User: The target is an XRE family transcriptional regulator from Bacillota.

Target sequence: MSTVAETVKRILDEQGRTQAWVIEKMNLINPGLHMEKSKFSAIAVGKRKMSSDELLTFCMALEVSPDEFIKKHDREKEVV

Starting nanobody sequence: EVQLVESGGGLVQAGGSLRLSCVASGIILDGRILAWYRQPPGNERDWVATIFRGIIVAADSVKGRFTVSRDNAKNTLYLQMNSLEPEDTATYYCWDAELKIWGQGTLVTVSS

Computed backbone of the complex, before any changes:
Amino acid sequence: MSTVAETVKRILDEQGRTQAWVIEKMNLINPGLHMEKSKFSAIAVGKRKMSSDELLTFCMALEVSPDEFIKKHDREKEVV
Amino acid sequence: EVQLVESGGGLVQAGGSLRLSCVASGIILDGRILAWYRQPPGNERDWVATIFRGIIVAADSVKGRFTVSRDNAKNTLYLQMNSLEPEDTATYYCWDAELKIWGQGTLVTVSS
Repeated sequence: MSTVAETVKRILDEQGRTQAWVIEKMNLINPGLHMEKSKFSAIAVGKRKMSSDELLTFCMALEVSPDEFIKKHDREKEVV
Repeated sequence: EVQLVESGGGLVQAGGSLRLSCVASGIILDGRILAWYRQPPGNERDWVATIFRGIIVAADSVKGRFTVSRDNAKNTLYLQMNSLEPEDTATYYCWDAELKIWGQGTLVTVSS
């Protein structure tokens, strides 16, 4: 499972949000995405790449920073 | 009663700029998901841009030309439109995602 897929699942688990709920909110924020259950599920299991607009809109919907998608050791390298 | 009132529309030449305002009453705009939509003559309403907590997402057709801001002291949402094209001619509406309410709209006409 890709790092993006792991991060998406972790954030949803931490917030107790369903895929259905976040898909609805993402489409409310950015109707141009036309996000669907099958497309989001594929992202969540690592079978489909998440676009920049999809990632930003996901972060807006869940009120989290895009920094959640930066690898831990890359973040530590940049901070140090 | 909650109301959204758009203003600032008018006639502008291609390449010009215009700033639209949306003044809210009955709600506080800070912290809300707020959007601009537009309806070209004879067409359906199209999404333009959304602002939430200072982050903006916009339709590809307006990226780099339009920006959204909010003045919390005036309880007002703004749409700054630059490099206007005749295809931007439309009635522009502000919209609140939580209440799903629209303003009355303000007409923008872009002449060539």

Reply: All structures and binding effects here are computed estimates that only experiments could confirm.

User: Numbering sequentially along each chain, is replacing the nanobody's Thr50 with Asn predicted to improve binding, or is it a liability?

Reply: It's a predicted liability. Thr50, in CDR2, packs against the target's Ile29 and hydrogen bonds to its backbone. With Asn, no reliable binding pose emerges. Its longer amide may be unable to make the same bond.

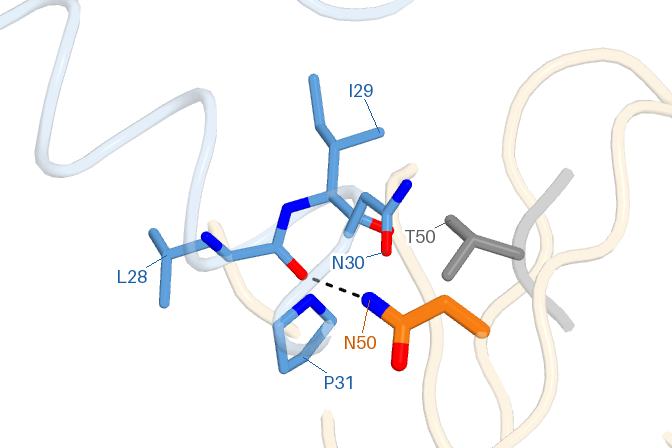
Thr50 to Asn near the target's Leu28, Ile29, Asn30 and Pro31, with the old side chain gray, the new one orange and target residues blue. The close-ups each come from a single predicted structure, whose polar contacts are dashed; the text follows the consensus of the predictions, so the two can differ.

User: Should the Thr50 to Val candidate bind less or more avidly than the parent sequence?

Reply: Much less avidly, by prediction, and it cannot be placed with confidence. Val is nearly Thr's shape but has a methyl for the hydroxyl, which suggests that the hydrogen bond to the target's Ile29 matters.

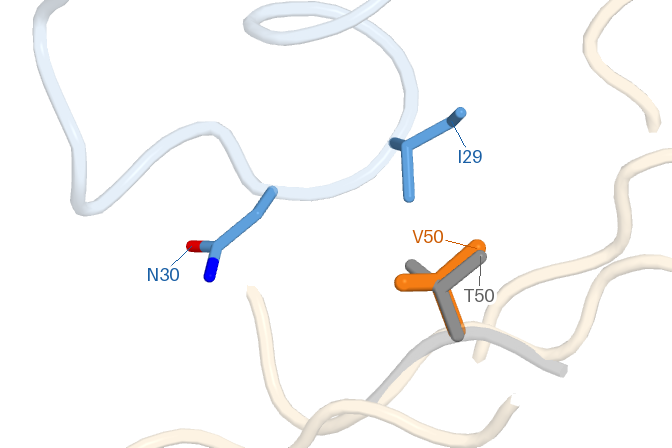
Thr50 to Val, overlaid on the earlier pose, near the target's Ile29 and Asn30.

User: Tell me whether Ile56 to Ala gains or loses affinity.

Reply: Neither; predicted affinity is about unchanged. Both side chains at this CDR2 position only graze the target's Leu56, so trimming Ile removes little from the interface.

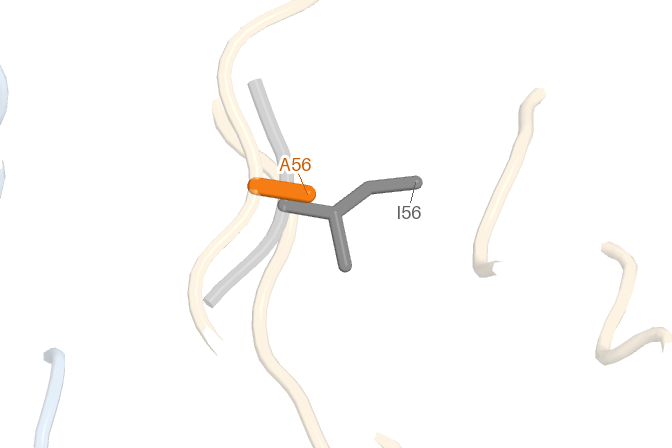
Ile56 to Ala, with no target residue near enough to draw.

User: Comment on whether Ile28 to Leu favours or disfavours binding.

Reply: It does neither in the predictions. This CDR1 position makes no consistent target contact with either residue. The starting design remains the parent sequence.

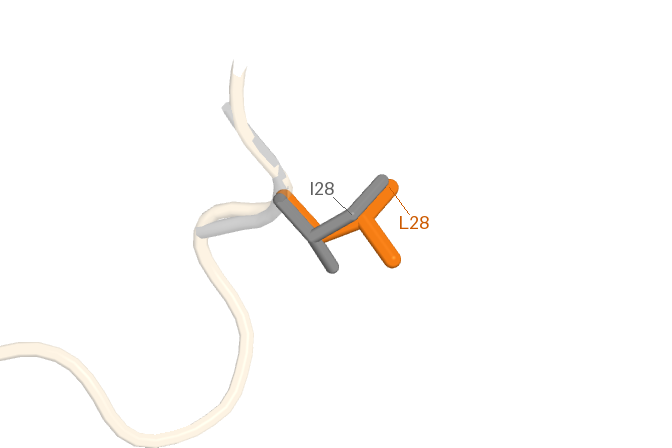
Ile28 to Leu, with the old binder overlaid on the new pose and no target residue within drawing range.

User: Does Ala97 to Trp improve binding, or is it a liability?

Reply: It's a liability, as modelled. Ala97, in CDR3, rests against Leu28 on a target helix. The Trp candidate has no dependable pose, perhaps because the large, rigid indole does not fit there.

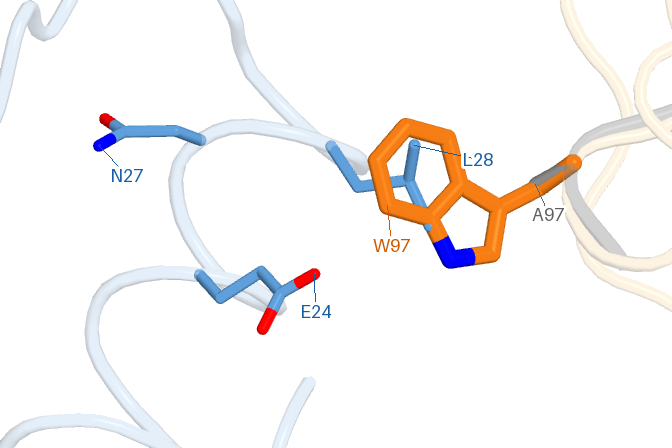
Ala97 to Trp, overlaid on the earlier pose, near the target's Glu24, Asn27 and Leu28.

User: Does Ile33 to Asn bind less or more avidly than the parent sequence?

Reply: Far less avidly, the predictions say. Ile33, in CDR1, packs against the target's Lys25 and Ile29, whereas Asn leaves the pose uncertain. A polar amide is probably a poor partner for Ile29's hydrocarbon side chain.

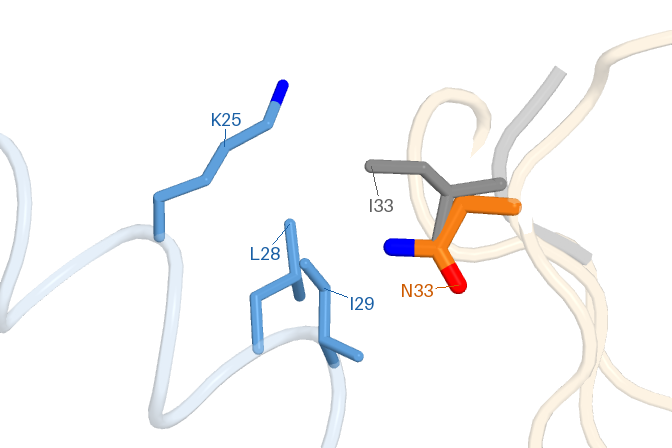
Ile33 to Asn near the target's Lys25, Leu28 and Ile29.

User: Does Ile55 to Met gain or lose affinity?

Reply: It gains predicted affinity. Ile55, in CDR2, contacts the target's Leu56 and Met60. Met keeps both and adds Cys59 and Pro66, so its longer, flexible chain seems to cover this hydrophobic patch better. Elsewhere, the nanobody's Thr50 picks up contact with Met60, and its Arg53 loses a salt bridge to the target's Glu63. This candidate becomes the parent sequence.

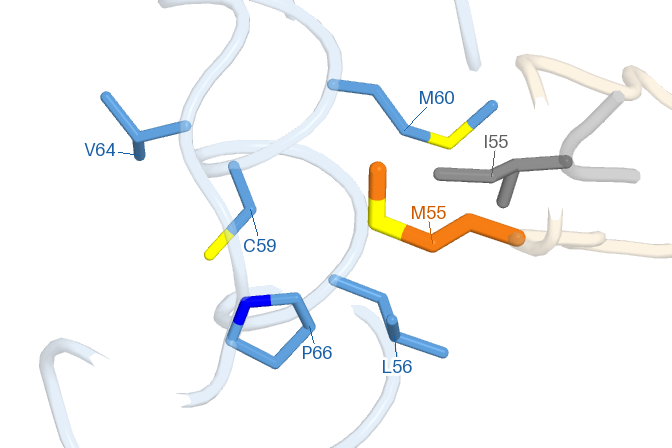
Ile55 to Met among the target's Leu56, Cys59, Met60, Val64 and Pro66.

User: Does Thr50 to Ser favour or disfavour binding?

Reply: It favours binding in the model. Ser keeps the backbone hydrogen bond and packing with the target's Ile29, while giving up Thr's contact with Met60. The hydroxyl appears sufficient, though these contacts don't explain the gain. Ser50 joins Met55 in the parent sequence.

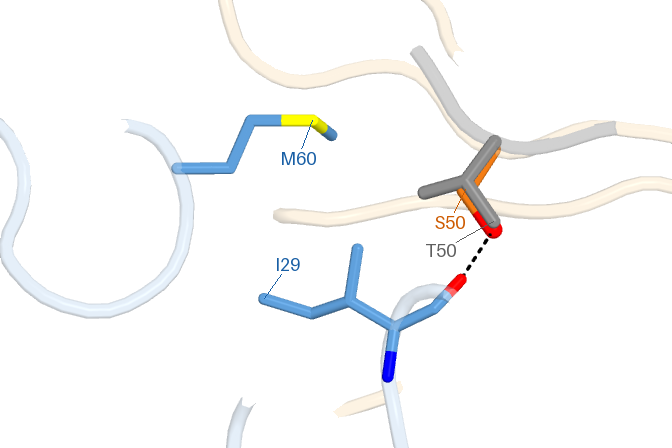
Thr50 to Ser beside the target's Ile29 and Met60.

User: Is Ala97 to Leu an improvement or a liability?

Reply: It's predicted to improve binding. In the current parent sequence, Ala97 only brushes the target's Leu28. Leu packs against both Leu28 and Ile29, although the nanobody's Trp95 loses its contact with Leu28. A medium aliphatic side chain apparently fills space that Ala leaves open, without Trp's bulk. Leu97 is carried forward.

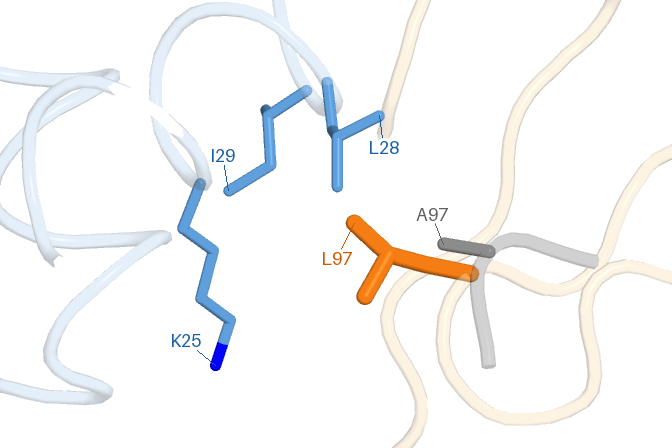
Ala97 to Leu near the target's Lys25, Leu28 and Ile29.

User: Would Ser50 to Tyr bind less or more avidly than that parent sequence?

Reply: It is expected to bind far less avidly. Ser's hydrogen bond and packing with the target's Ile29 give way to an unresolved pose. Tyr has a hydroxyl too, but at the end of a ring that is probably too large for this spot.

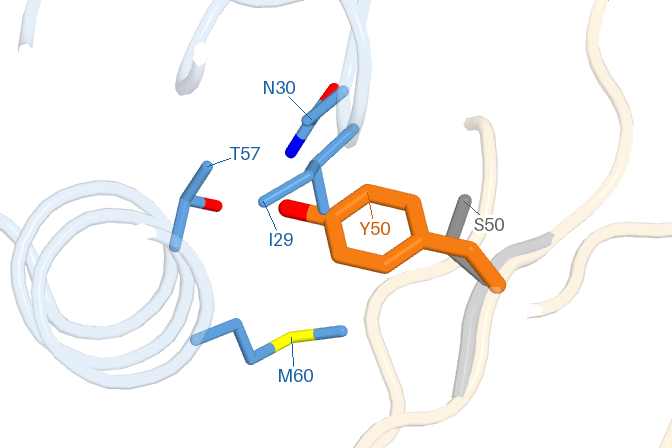
Ser50 to Tyr, overlaid on the earlier pose, near the target's Ile29, Asn30, Thr57 and Met60.

User: Tell me whether Phe52 to Leu gains or loses affinity.

Reply: Neither; computed affinity stays about level. Leu at this CDR2 position lies against the target's Met60 and Glu63, as Phe does, so an aromatic ring seems unnecessary. Phe52 stays.

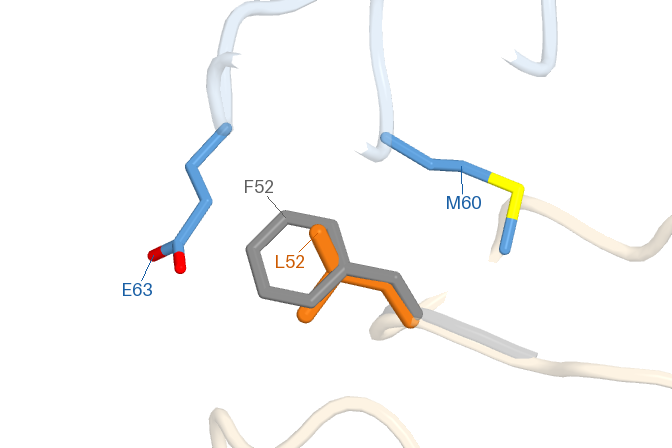
Phe52 to Leu beside the target's Met60 and Glu63.

User: Comment on whether Ser50 to Ile favours or disfavours binding.

Reply: It strongly disfavours predicted binding, and no convincing pose is found. Like Val, Ile cannot hydrogen bond through its side chain, and added hydrophobic bulk seems no substitute for Ser's bond to the target's Ile29.

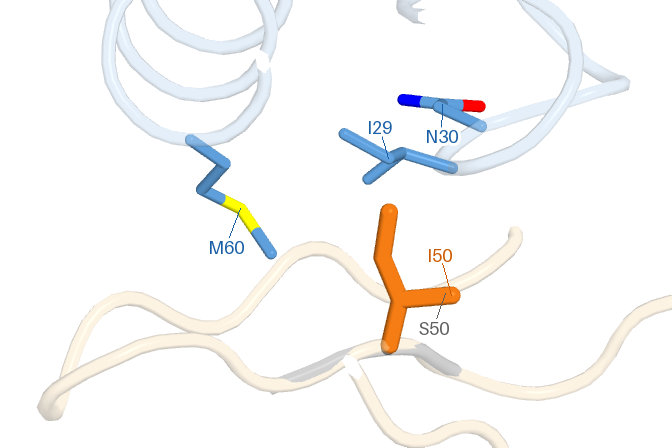
Ser50 to Ile, overlaid on the earlier pose, near the target's Ile29, Asn30 and Met60.

User: Does Ile33 to Ser improve binding, or is it a liability?

Reply: It's a predicted liability. Ile33 packs on the target's Ile29, while Ser makes no lasting target contact. The nanobody's Leu97 gains contact with the target's Lys25, apparently without making up the loss. Together with the Asn result, this suggests that position 33 needs hydrophobic bulk.

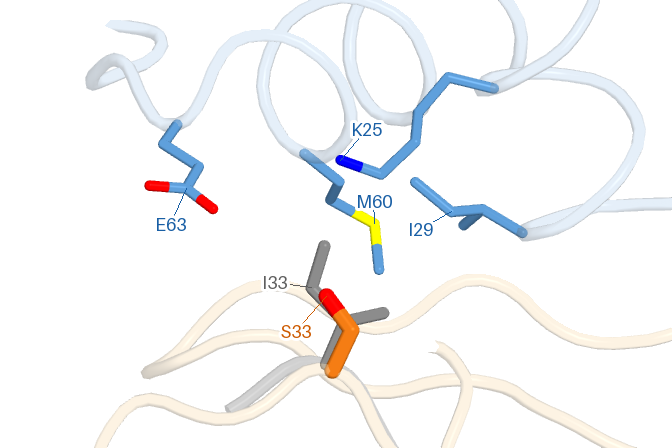
Ile33 to Ser near the target's Lys25, Ile29, Met60 and Glu63.

User: Does Ser50 to Lys bind less or more avidly than the parent sequence?

Reply: Much less avidly, as computed, with no trustworthy pose. Lys can donate hydrogen bonds, but its long, charged side chain is probably ill suited to the close approach Ser makes to the target's Ile29.

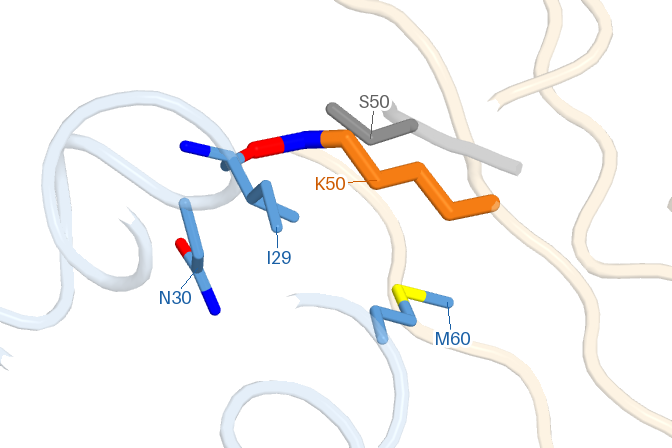
Ser50 to Lys near the target's Ile29, Asn30 and Met60.

User: Does Ser50 to Thr gain or lose affinity?

Reply: Neither; modelled affinity is much the same. Thr retains the hydrogen bond and packing with the target's Ile29 and adds contact with Met60, while the nanobody's framework Trp47 loses its own bond to the Ile29 backbone. Ser's earlier advantage is not seen now that Leu97 is present, so it may depend on context. Ser50 stays.

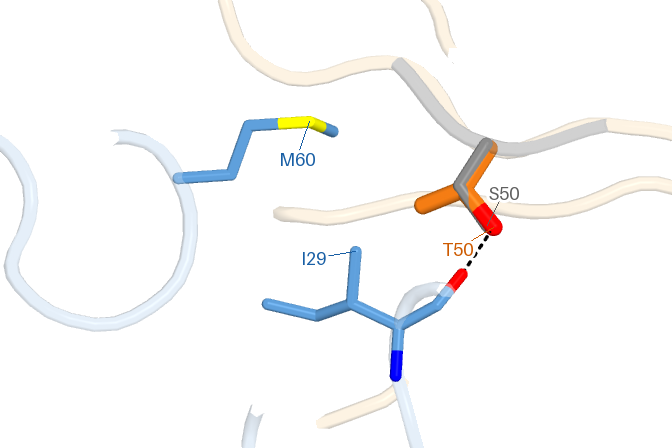
Ser50 to Thr beside the target's Ile29 and Met60.

User: Does Ser50 to Arg favour or disfavour binding?

Reply: It is predicted to disfavour binding heavily, and the pose becomes unreliable. As with Lys, a long, charged side chain probably cannot fit where Ser bonds to the target's Ile29.

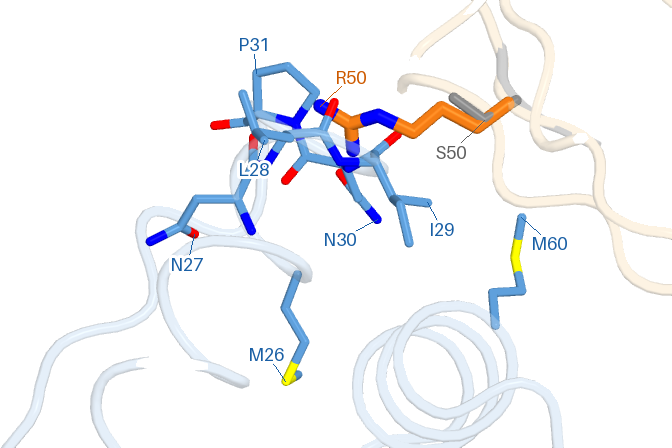
Ser50 to Arg, overlaid on the earlier pose, near the target's Met26 through Pro31 and Met60.

User: Is Phe52 to Met an improvement or a liability?

Reply: Neither; it's neutral in the predictions. Met preserves Phe's packing against the target's Met60 and Glu63. As with Leu, another sizeable hydrophobic side chain seems to serve equally well.

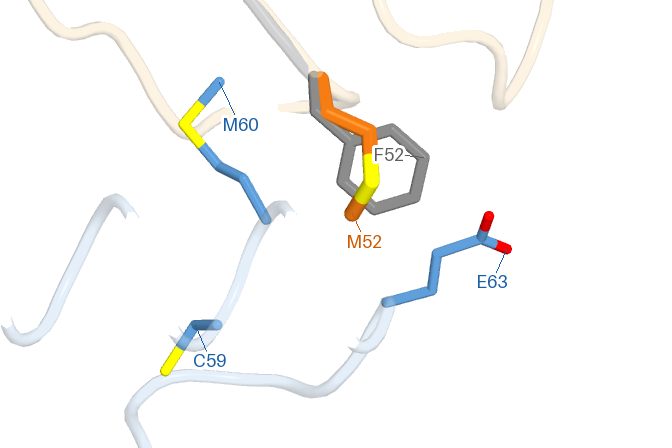
Phe52 to Met near the target's Cys59, Met60 and Glu63.

User: Does Ile56 to Leu bind less or more avidly than the parent sequence?

Reply: About equally avidly, by prediction. Either side chain just skims the target's Leu56, so moving the branch point changes little.

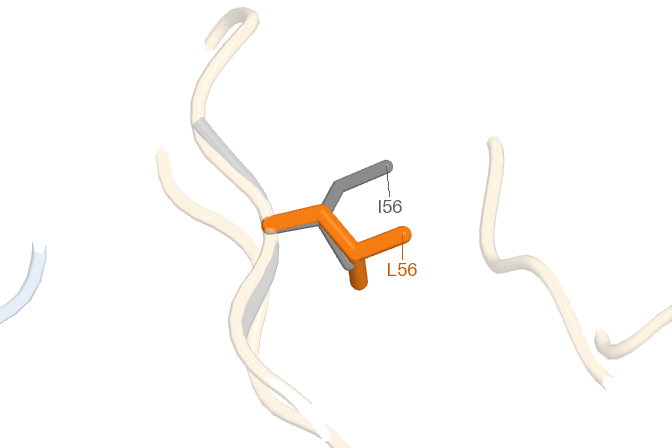
Ile56 to Leu, with no target residue close enough to show.

User: Tell me whether Ile56 to Val gains or loses affinity.

Reply: Neither; expected affinity is essentially unchanged. Val makes the same glancing contact with the target's Leu56 as Ile, consistent with a position at the fringe of the interface. Ile56 stays.

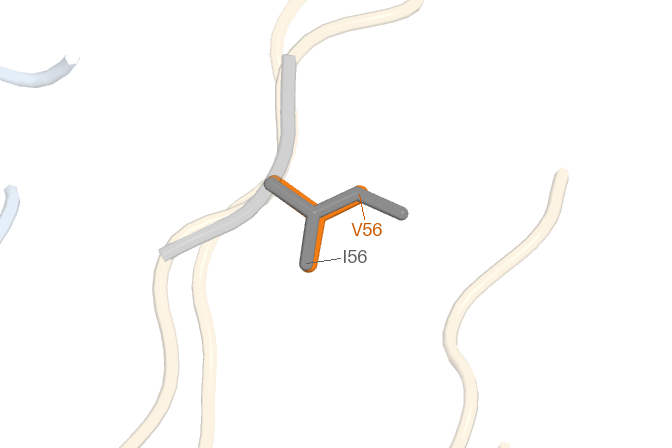
Ile56 to Val, with no target residue in drawing range.

User: Which design comes out best overall?

Reply: The one combining Ile55 to Met, Thr50 to Ser and Ala97 to Leu. It is predicted to bind far better than the starting design, with a confidently modelled interface.

Final sequence: EVQLVESGGGLVQAGGSLRLSCVASGIILDGRILAWYRQPPGNERDWVASIFRGMIVAADSVKGRFTVSRDNAKNTLYLQMNSLEPEDTATYYCWDLELKIWGQGTLVTVSS

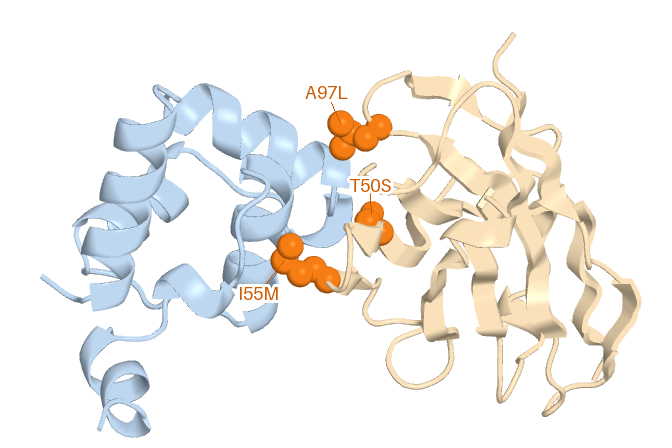
The whole final complex, with the target pale blue, the nanobody pale orange and the side chains that differ from the start as orange spheres.

User: What does this target want from a binder?

Reply: The predictions favour hydrophobic packing on two helical patches, together with hydrogen bonds to the backbone of the target's Ile29.

At the target's Leu28 and Ile29, they favour a small hydroxyl side chain, Ser or Thr, at nanobody position 50, and aliphatic side chains in Ile33 and Leu97. At the target's Leu56, Cys59, Met60 and Pro66, they favour the reach of Met at position 55. Position 52 accepts Phe, Leu or Met against the target's Met60 and Glu63.

Other contacts are present but untested by replacement. The nanobody's Trp47 bonds to the Ile29 backbone and packs on the target's Asn30 and Pro31, while its Val57 contacts Asn30, Leu56 and Met60. Its Lys63 forms a salt bridge with the target's Asp53, which also lies near the like charge of the nanobody's Asp60. The replacements tried at nanobody positions 28 and 56 make little difference.

The predictions argue against Asn, Val, Ile, Tyr, Lys or Arg at position 50, small polar side chains at position 33, and Trp at position 97.